Engineer: A lone histidine sits in the largely helical site on this target, an HTH marR-type domain-containing protein from Alphaproteobacteria.

The target sequence is: MDSFQEAELNRFITFRIARLHAKLNIQAAKLLAETAGLSLTQWRIIALLGNMGQCNSSDLVRVSAMDKGLLSRRLKSLVQEGLVVSMVDRSDSRVHPLRLSAKGRRLFEETLPHTRRRQAAIRASLTDEELETLFTIFEKLDRAAELTEFD

The starting design, a 71-residue minibinder, is: MPDVDEDDPADLEAAAARLFFGGPKELEEHRAHRDEENGAVRAYLGQFESYLARVLRDPELRRSLARWARR

Here is the predicted structure of the unmutated complex.
Amino acid sequence: MDSFQEAELNRFITFRIARLHAKLNIQAAKLLAETAGLSLTQWRIIALLGNMGQCNSSDLVRVSAMDKGLLSRRLKSLVQEGLVVSMVDRSDSRVHPLRLSAKGRRLFEETLPHTRRRQAAIRASLTDEELETLFTIFEKLDRAAELTEFD
Amino acid sequence: MPDVDEDDPADLEAAAARLFFGGPKELEEHRAHRDEENGAVRAYLGQFESYLARVLRDPELRRSLARWARR
């Protein structure tokens, strides 16, 4: 192997994905802080509830793919801020239905256009053909990520 | 162009920051977002820190990084 193998990390698919993902998350975090005073994690919860209407906390854990402890802390904060309503299910006290409050709904609706413009700007850096190819590549990589043998 | 000093941890960190983030400014930007529990940023900083630790221990990796950084 030549002397540059470790220094050529920027040509590894997995390295580039991790690098791009981190950059996009910082960009999103900055946008959300500036337009809404929200963290990326808070926005994920608000957006899920805004799109789904209502769900219980266990569904939110599954759909968000968030760490359960982080989700719990963020939910508590959002309820304290009056953005999310946590309800007690009379038929099962372990089920806690969640939805946006009126204040939370307004914040969601005010913030969503900013996130839509961000998505449009990212997509505009690509041609229609590149976008189609990109999503085909994502599907191929999703399947490759299921591999368990590497010959 | 001045070479990265293979024996200077600060030069090595700067070179690694260029490789991982585009430069020291971008490294500091990533560090500023670690505590907001942004999982992608925290994981990537972890990879950077692990890589830098290996570079500091391994003279061959130091030379490889320095050579790359001269580009």

Analyst: That histidine is the target's H21. All the structures and outcomes here are computed predictions, and none is a measurement. The starting design, which has no reliable placement on the target, is our first baseline, meaning the best design so far.

Engineer: Does binding get worse or better with H to F at position 30 of the binder?

Analyst: Most likely neither. This puts a nonpolar ring on helix 2, but neither design settles into a dependable pose, so there are no contacts to compare. The baseline stays.

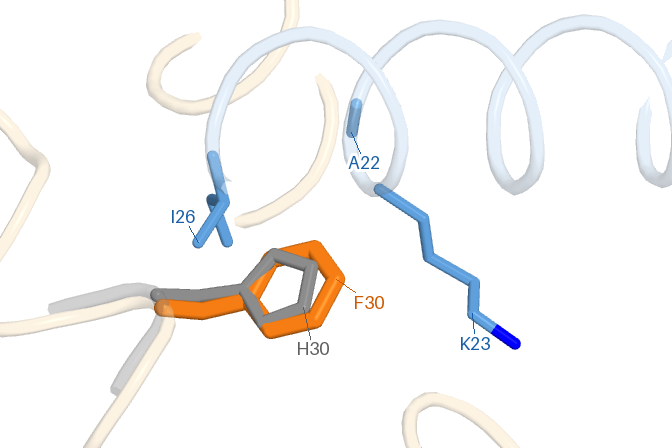
H to F at position 30, with the old side chain gray, the new one orange, and target A22, K23 and I26 blue. Dashes in these pictures mark polar contacts in a single prediction; a bond that most other predictions lack is treated as absent in the text.

Engineer: Would the variant with F to L at position 20 bind better or worse than the baseline?

Analyst: Worse, by prediction. Helix 1 trades an aromatic ring for a smaller side chain. Lost hydrophobic surface may be the reason, though there is no trustworthy pose to confirm it. F20 stays.

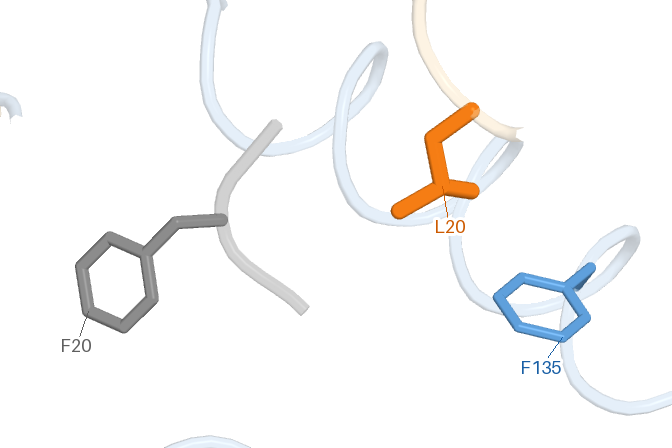
F to L at position 20, with target F135 and the old binder laid onto the new pose.

Engineer: Is E to K at position 29 a neutral change?

Analyst: No, it's predicted to be detrimental. It reverses a charge on helix 2, but with both designs placed uncertainly, contacts can't explain the loss. E29 stays.

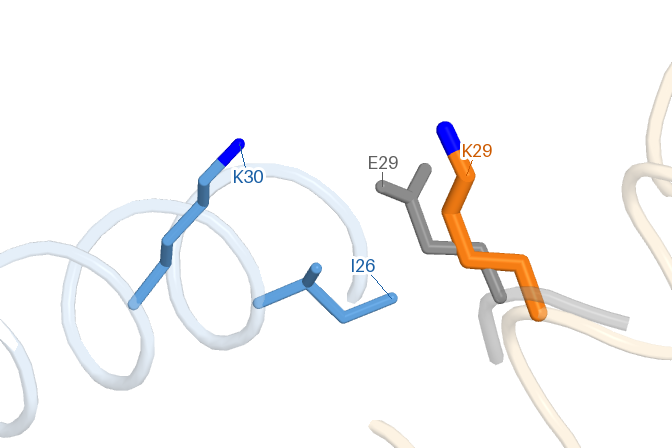
E to K at position 29, with target I26 and K30.

Engineer: Are E to I at position 29, H to Q at position 30 and R to I at position 67 likely to make the binder stickier?

Analyst: No, likely less sticky. Helices 2 and 4 each lose a charged side chain, and the pose remains unresolved. No single change can take the blame, and none is kept.

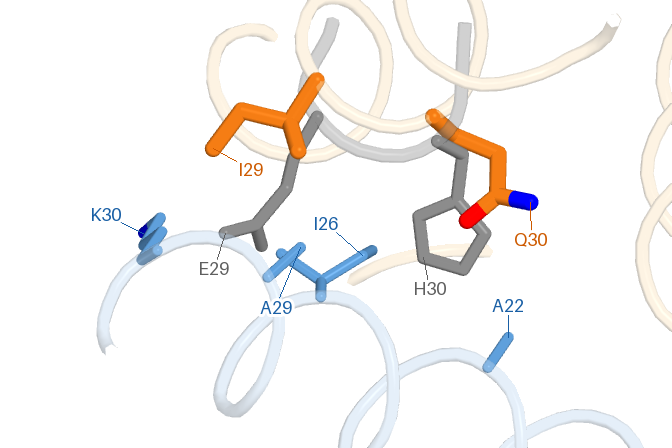
E to I at position 29 and H to Q at position 30, with target A22, I26, A29 and K30 and the old binder laid onto the new pose.

Engineer: Does binding get worse or better with E to D at position 37?

Analyst: Better, most likely, and the binder now takes a definite pose. Its loop residue D37 hydrogen-bonds to target S39 and T41, rests against T41 and R74, and forms a salt bridge with R74. Aspartate has glutamate's charge but is one methylene shorter, so the gain probably comes from how the carboxylate fits among those hydroxyls and the arginine. This becomes the baseline.

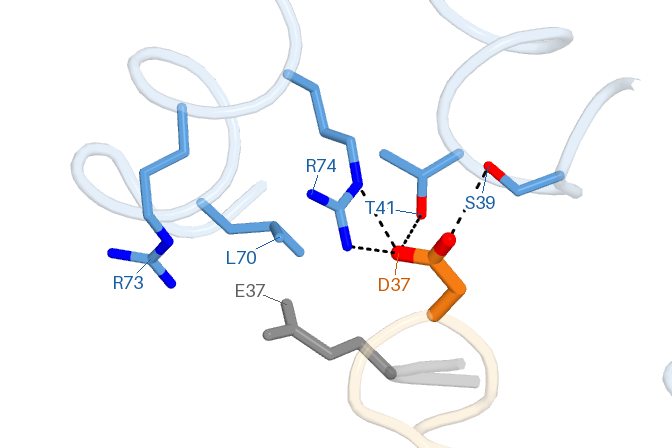
E to D at position 37, with target S39, T41 and R74.

Engineer: Would D to E at position 37, L to E at position 61 and L to R at position 65 give better or worse binding?

Analyst: Far worse, in the prediction, and the pose is lost. On helix 4 of the baseline, L61 only grazes target S3 and L65 has no lasting contact. That makes the longer acid at 37 the natural suspect, although this variant doesn't isolate it. The baseline stands.

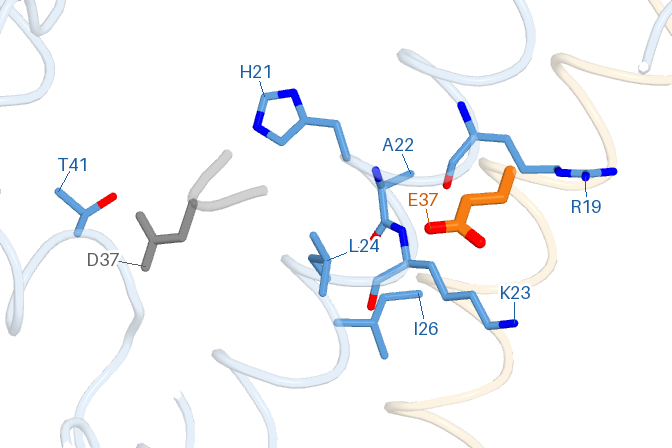
D to E at position 37, overlaid on the earlier pose, with target residues including H21, I26 and T41.

Engineer: Taken together, are A to K at position 40, Q to E at position 47 and L to K at position 65 neutral?

Analyst: No, they're predicted to be very detrimental. On the binder's helix 3, A40 sits against target H21 and Q47 brushes target A18. The variant has no clear placement and is dropped. A long lysine may not fit where alanine does, but the other changes could contribute.

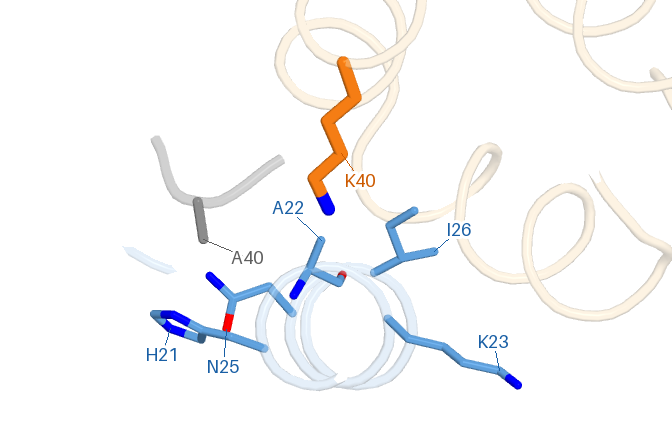
A to K at position 40, overlaid on the earlier pose, with target H21, A22 and N25.

Engineer: Is L to W at position 19 likely to make the binder stickier?

Analyst: No, likely less sticky. L19, on helix 1, hydrogen-bonds through its backbone to target R19. Tryptophan offers the same backbone, yet the pose becomes uncertain, perhaps because its bulky ring disturbs how the helix sits. L19 stays.

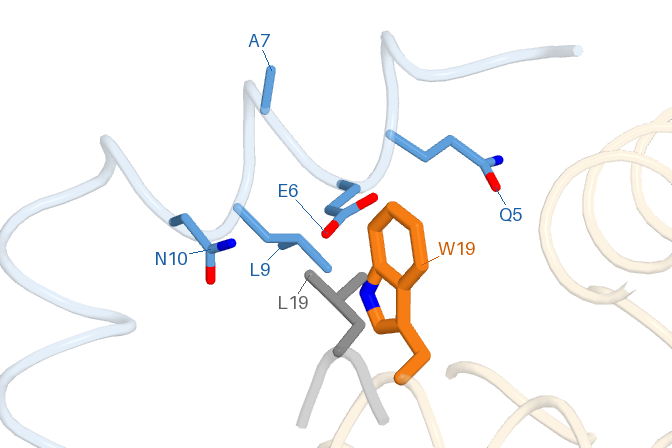
L to W at position 19, with target E6, L9 and N10.

Engineer: Does binding get worse or better with H to M at position 30, H to M at position 33 and N to F at position 38?

Analyst: Much worse, most likely. Both binder histidines lean on target I26, H33 also meets target K30, and the loop's N38 skims target N25, A29 and L40. With all three made hydrophobic, no reliable pose remains. The phenyl ring may crowd the loop, but the effects can't be separated. None is kept.

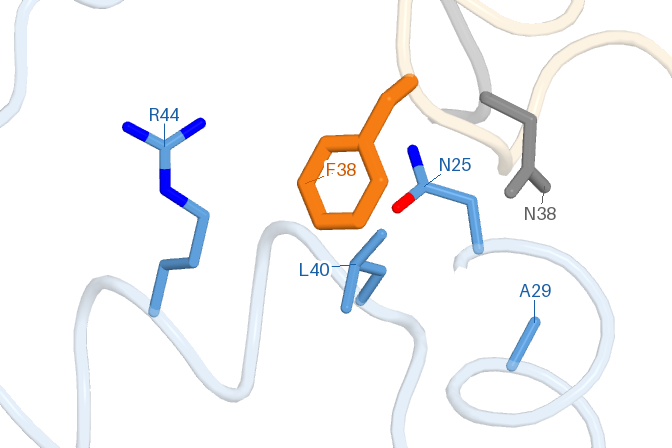
N to F at position 38, overlaid on the earlier pose, with target N25, A29, L40 and R44.

Engineer: Would A to L at position 40, on its own, bind better or worse than the baseline?

Analyst: Far worse, as modelled. Alanine's methyl group lies against target H21, and with leucine the binder loses its defined position. This suggests there is little room there, which also fits the earlier variant containing lysine. A40 stays.

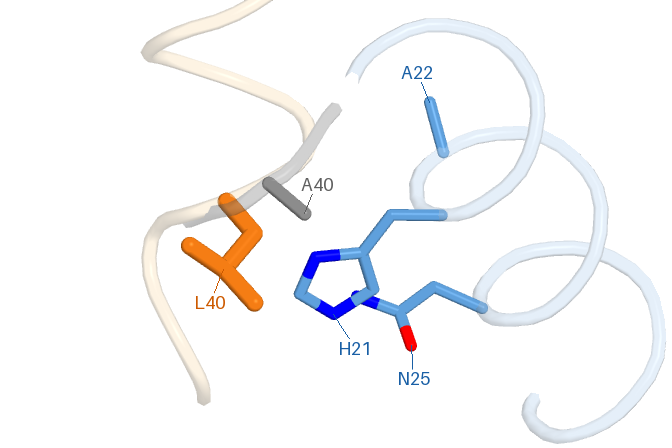
A to L at position 40, with target H21, A22 and N25.

Engineer: Is the combination of E to P at position 6, Y to F at position 44 and L to R at position 61 neutral?

Analyst: No, it's predicted to be beneficial. Binder position 6, in a loop, has no persistent contact either way. F44 on helix 3 covers target F15, A18, R19 and A22, just as tyrosine does, and R61 grazes target F4 and E6 instead of S3. Binder L19 gains contact with target E6, while D37 loses a hydrogen bond to target T41. Dropping the hydroxyl may suit that largely nonpolar patch, but the contacts don't single out a cause. All three changes enter the baseline.

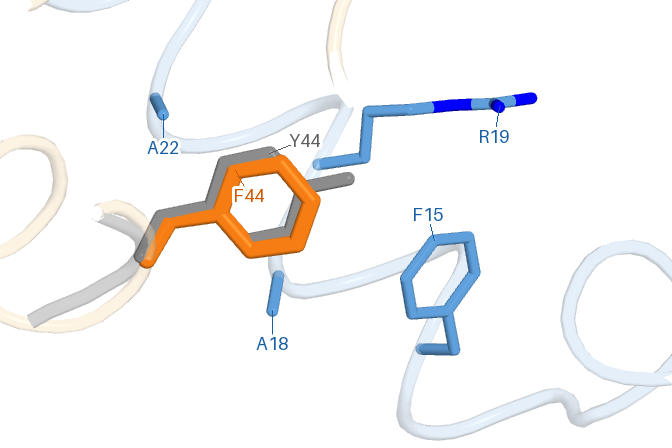
Y to F at position 44, with target F15, A18, R19 and A22.

Engineer: Is E to Y at position 36 likely to make it stickier?

Analyst: No, likely far less sticky. In the binder's loop, E36 lies against target L70 and forms salt bridges with R73 and R74. Tyrosine is bulky and uncharged, which may be why the pose no longer holds. E36 stays.

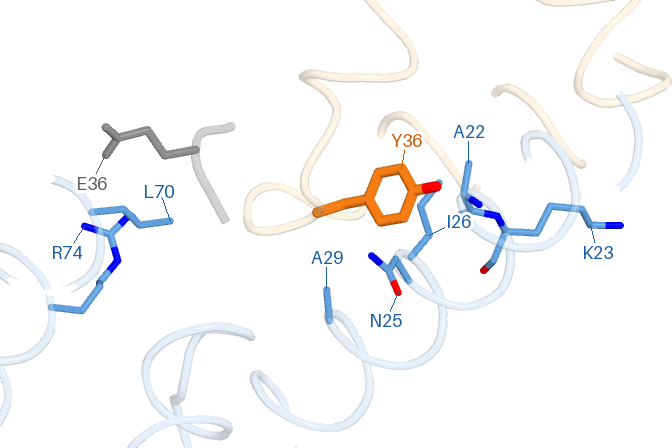
E to Y at position 36, overlaid on the earlier pose, with target residues including N25, L70 and R74.

Engineer: Does binding get worse or better with H to N at position 33?

Analyst: Most likely neither. The smaller side chain still meets target I26 but no longer K30, while binder D37 regains its hydrogen bond to target T41. Either these offset each other or the ring matters little. The baseline keeps H33.

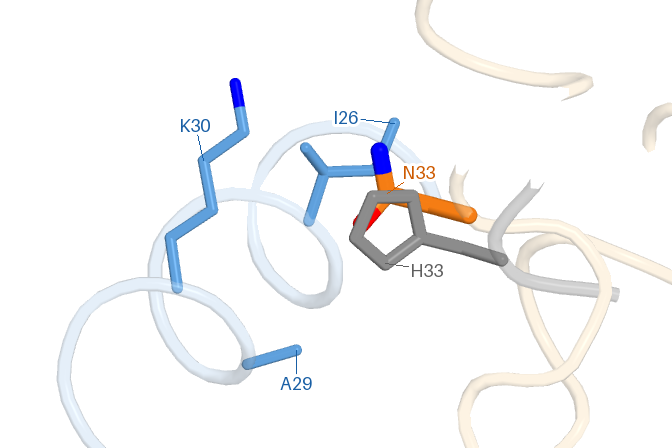
H to N at position 33, with target I26, A29 and K30.

Engineer: Would H to F at position 30 bind better or worse than the present baseline?

Analyst: Better, by prediction. Histidine reaches only target I26, whereas phenylalanine spreads over A22, K23 and I26, whose aliphatic parts suit a nonpolar ring. The backbone of binder F20 gains a hydrogen bond to target R19, and binder A40 picks up contact with target A22 as F44 loses it. The same change makes no real difference in the starting design, so it probably helps only once the binder is well seated. F30 is carried forward.

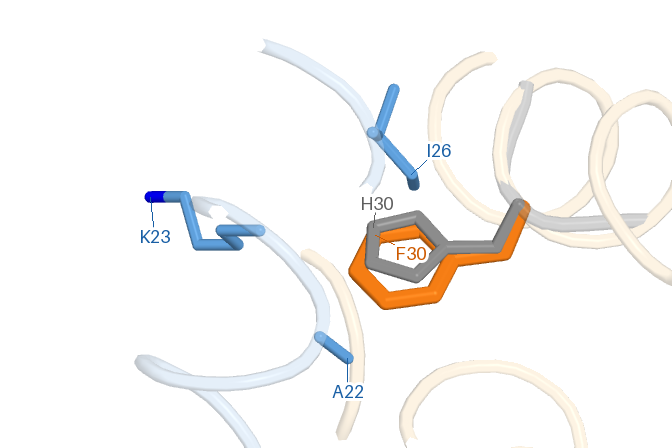
H to F at position 30, with target A22, K23 and I26.

Engineer: Is N to D at position 38 a neutral change?

Analyst: No, it's expected to be beneficial. Asparagine makes only glancing contact, while aspartate hydrogen-bonds to target H21 and N25 and forms a salt bridge with R44. Nearby, binder E36 gains a hydrogen bond to target N25, and D37 one to the backbone of target L40. Adding charge at nearly the same size seems to settle the whole loop. D38 joins the baseline.

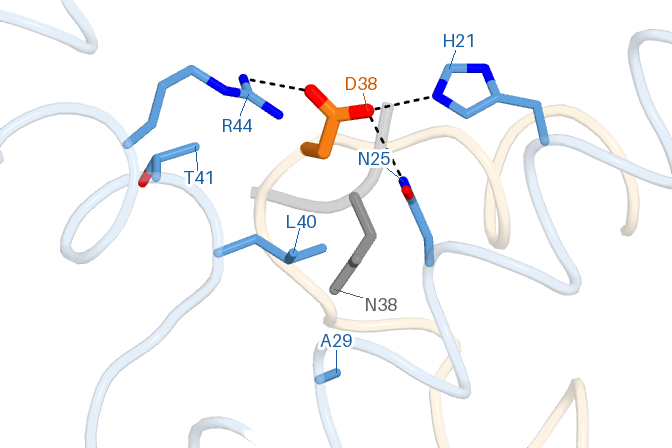
N to D at position 38, with target H21, N25 and R44.

Engineer: Is D to T at position 37 likely to make the binder stickier?

Analyst: No, likely far less sticky, with no dependable pose. D37 hydrogen-bonds to target S39 and T41 and to the backbone of L40 and T41, besides pairing with R74. Neutral, branched threonine presumably can't sustain that network. Since glutamate also fares poorly, both charge and length appear to matter. D37 stays.

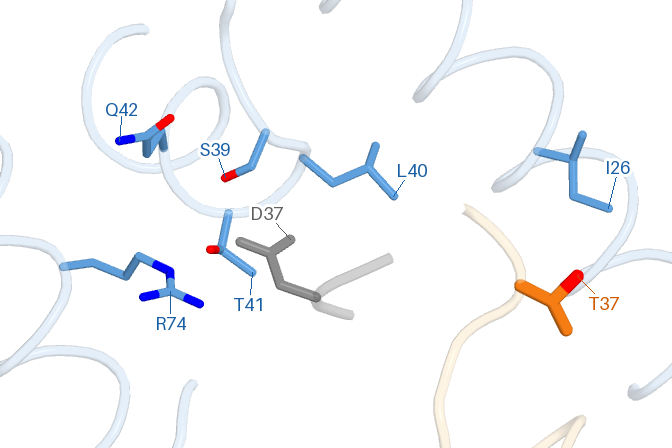
D to T at position 37, overlaid on the earlier pose, with target S39, L40, T41 and R74.

Engineer: Does binding get worse or better with E to D at position 29, D to W at position 38 and L to Y at position 65?

Analyst: Much worse, most likely, and the placement becomes uncertain. In the baseline, E29 rests on target I26 and pairs with K30, D38 pairs with target R44, and L65 just brushes target E6. Tryptophan could overfill the polar site at 38, and the shorter acid at 29 might miss its partner, but neither is isolated. All three are dropped.

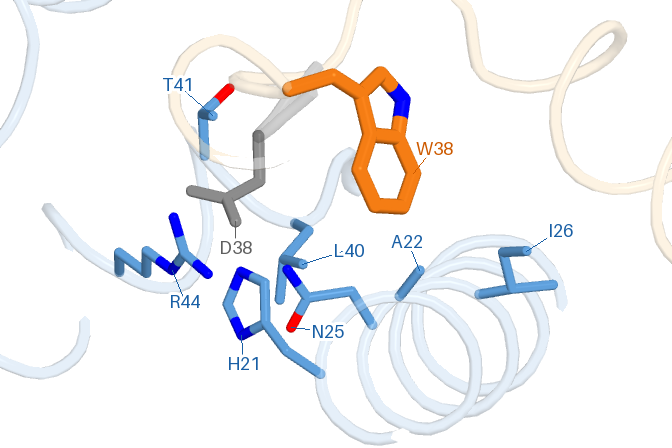
D to W at position 38, with target H21, N25 and R44.

Engineer: Would D to T at position 38 bind better or worse than the baseline?

Analyst: Neither; it's predicted to be about the same. Threonine keeps the hydrogen bond to target N25 and nestles against L40, giving up the links to H21 and R44. Binder E36 also loses its hold on target N25, and D37 its bond to the L40 backbone. The new packing may compensate, so charge seems less necessary here than at 37. D38 stays.

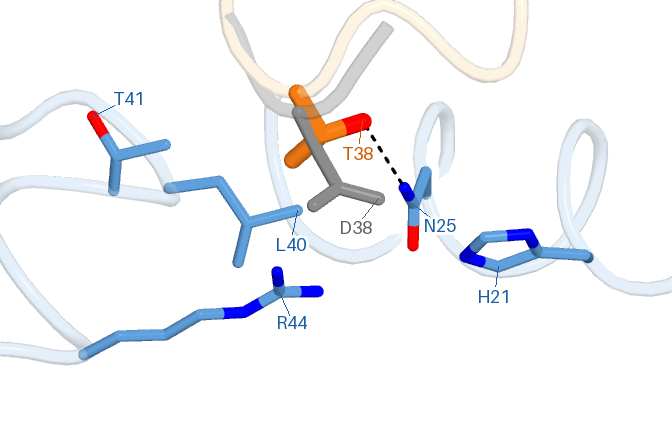
D to T at position 38, with target H21, N25, L40 and R44.

Engineer: Is E to I at position 36 neutral for binding?

Analyst: No, it's predicted to be strongly detrimental. In this baseline, E36 hydrogen-bonds to target N25 and lies against N25 and L40. Isoleucine leaves the pose unresolved and is dropped. Although E36's partners shift between baselines, both tyrosine and isoleucine fare badly, suggesting that the loop needs a flexible polar or acidic side chain here.

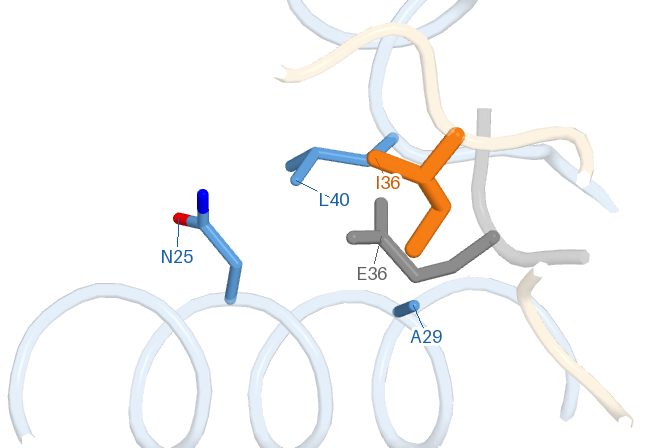
E to I at position 36, with target N25, A29 and L40.

Engineer: Which design comes out best overall?

Analyst: The one carrying P6, F30, D37, D38, F44 and R61. It is predicted to bind far better than the start, with a confidently modelled interface.

Its sequence is: MPDVDPDDPADLEAAAARLFFGGPKELEEFRAHRDEDDGAVRAFLGQFESYLARVLRDPERRRSLARWARR

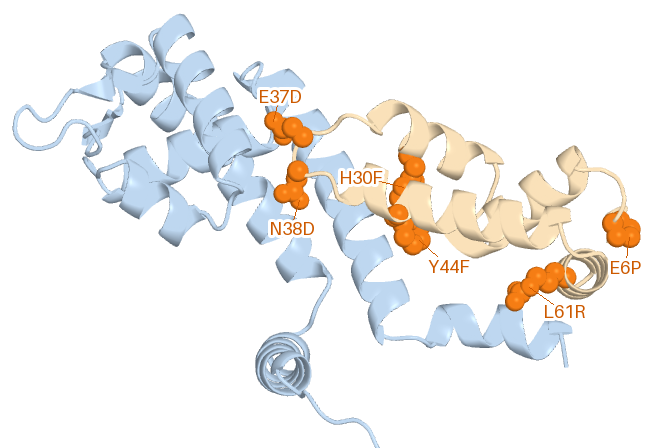
The whole final complex, with the target pale blue, the binder pale orange and side chains that differ from the start as orange spheres.

Engineer: So what does this target want from a binder?

Analyst: The predictions favor an acidic loop at binder positions 36 to 38. The clearest preference is aspartate at 37, facing target S39, T41 and R74. Glutamate suits 36, and 38 takes a compact polar residue: aspartate for target H21, N25 and R44, or threonine about equally well.

Around the loop, they favor nonpolar contact along the target helix. Binder F30 covers target A22, K23 and I26, with V41 alongside, and a small A40 fits against target H21. Binder F44 lies over target F15, A18 and R19, though its advantage over tyrosine is never isolated. Binder L19 and F20 both meet target L9, and E29 pairs with target K30, while position 33 tolerates asparagine.

They disfavor lengthening or neutralizing the acid at 37, hydrophobic replacements at 36, extra bulk at 40 or 19, leucine at 20 and lysine at 29. Large aromatics at 38 also look risky, although that evidence comes only from combined changes.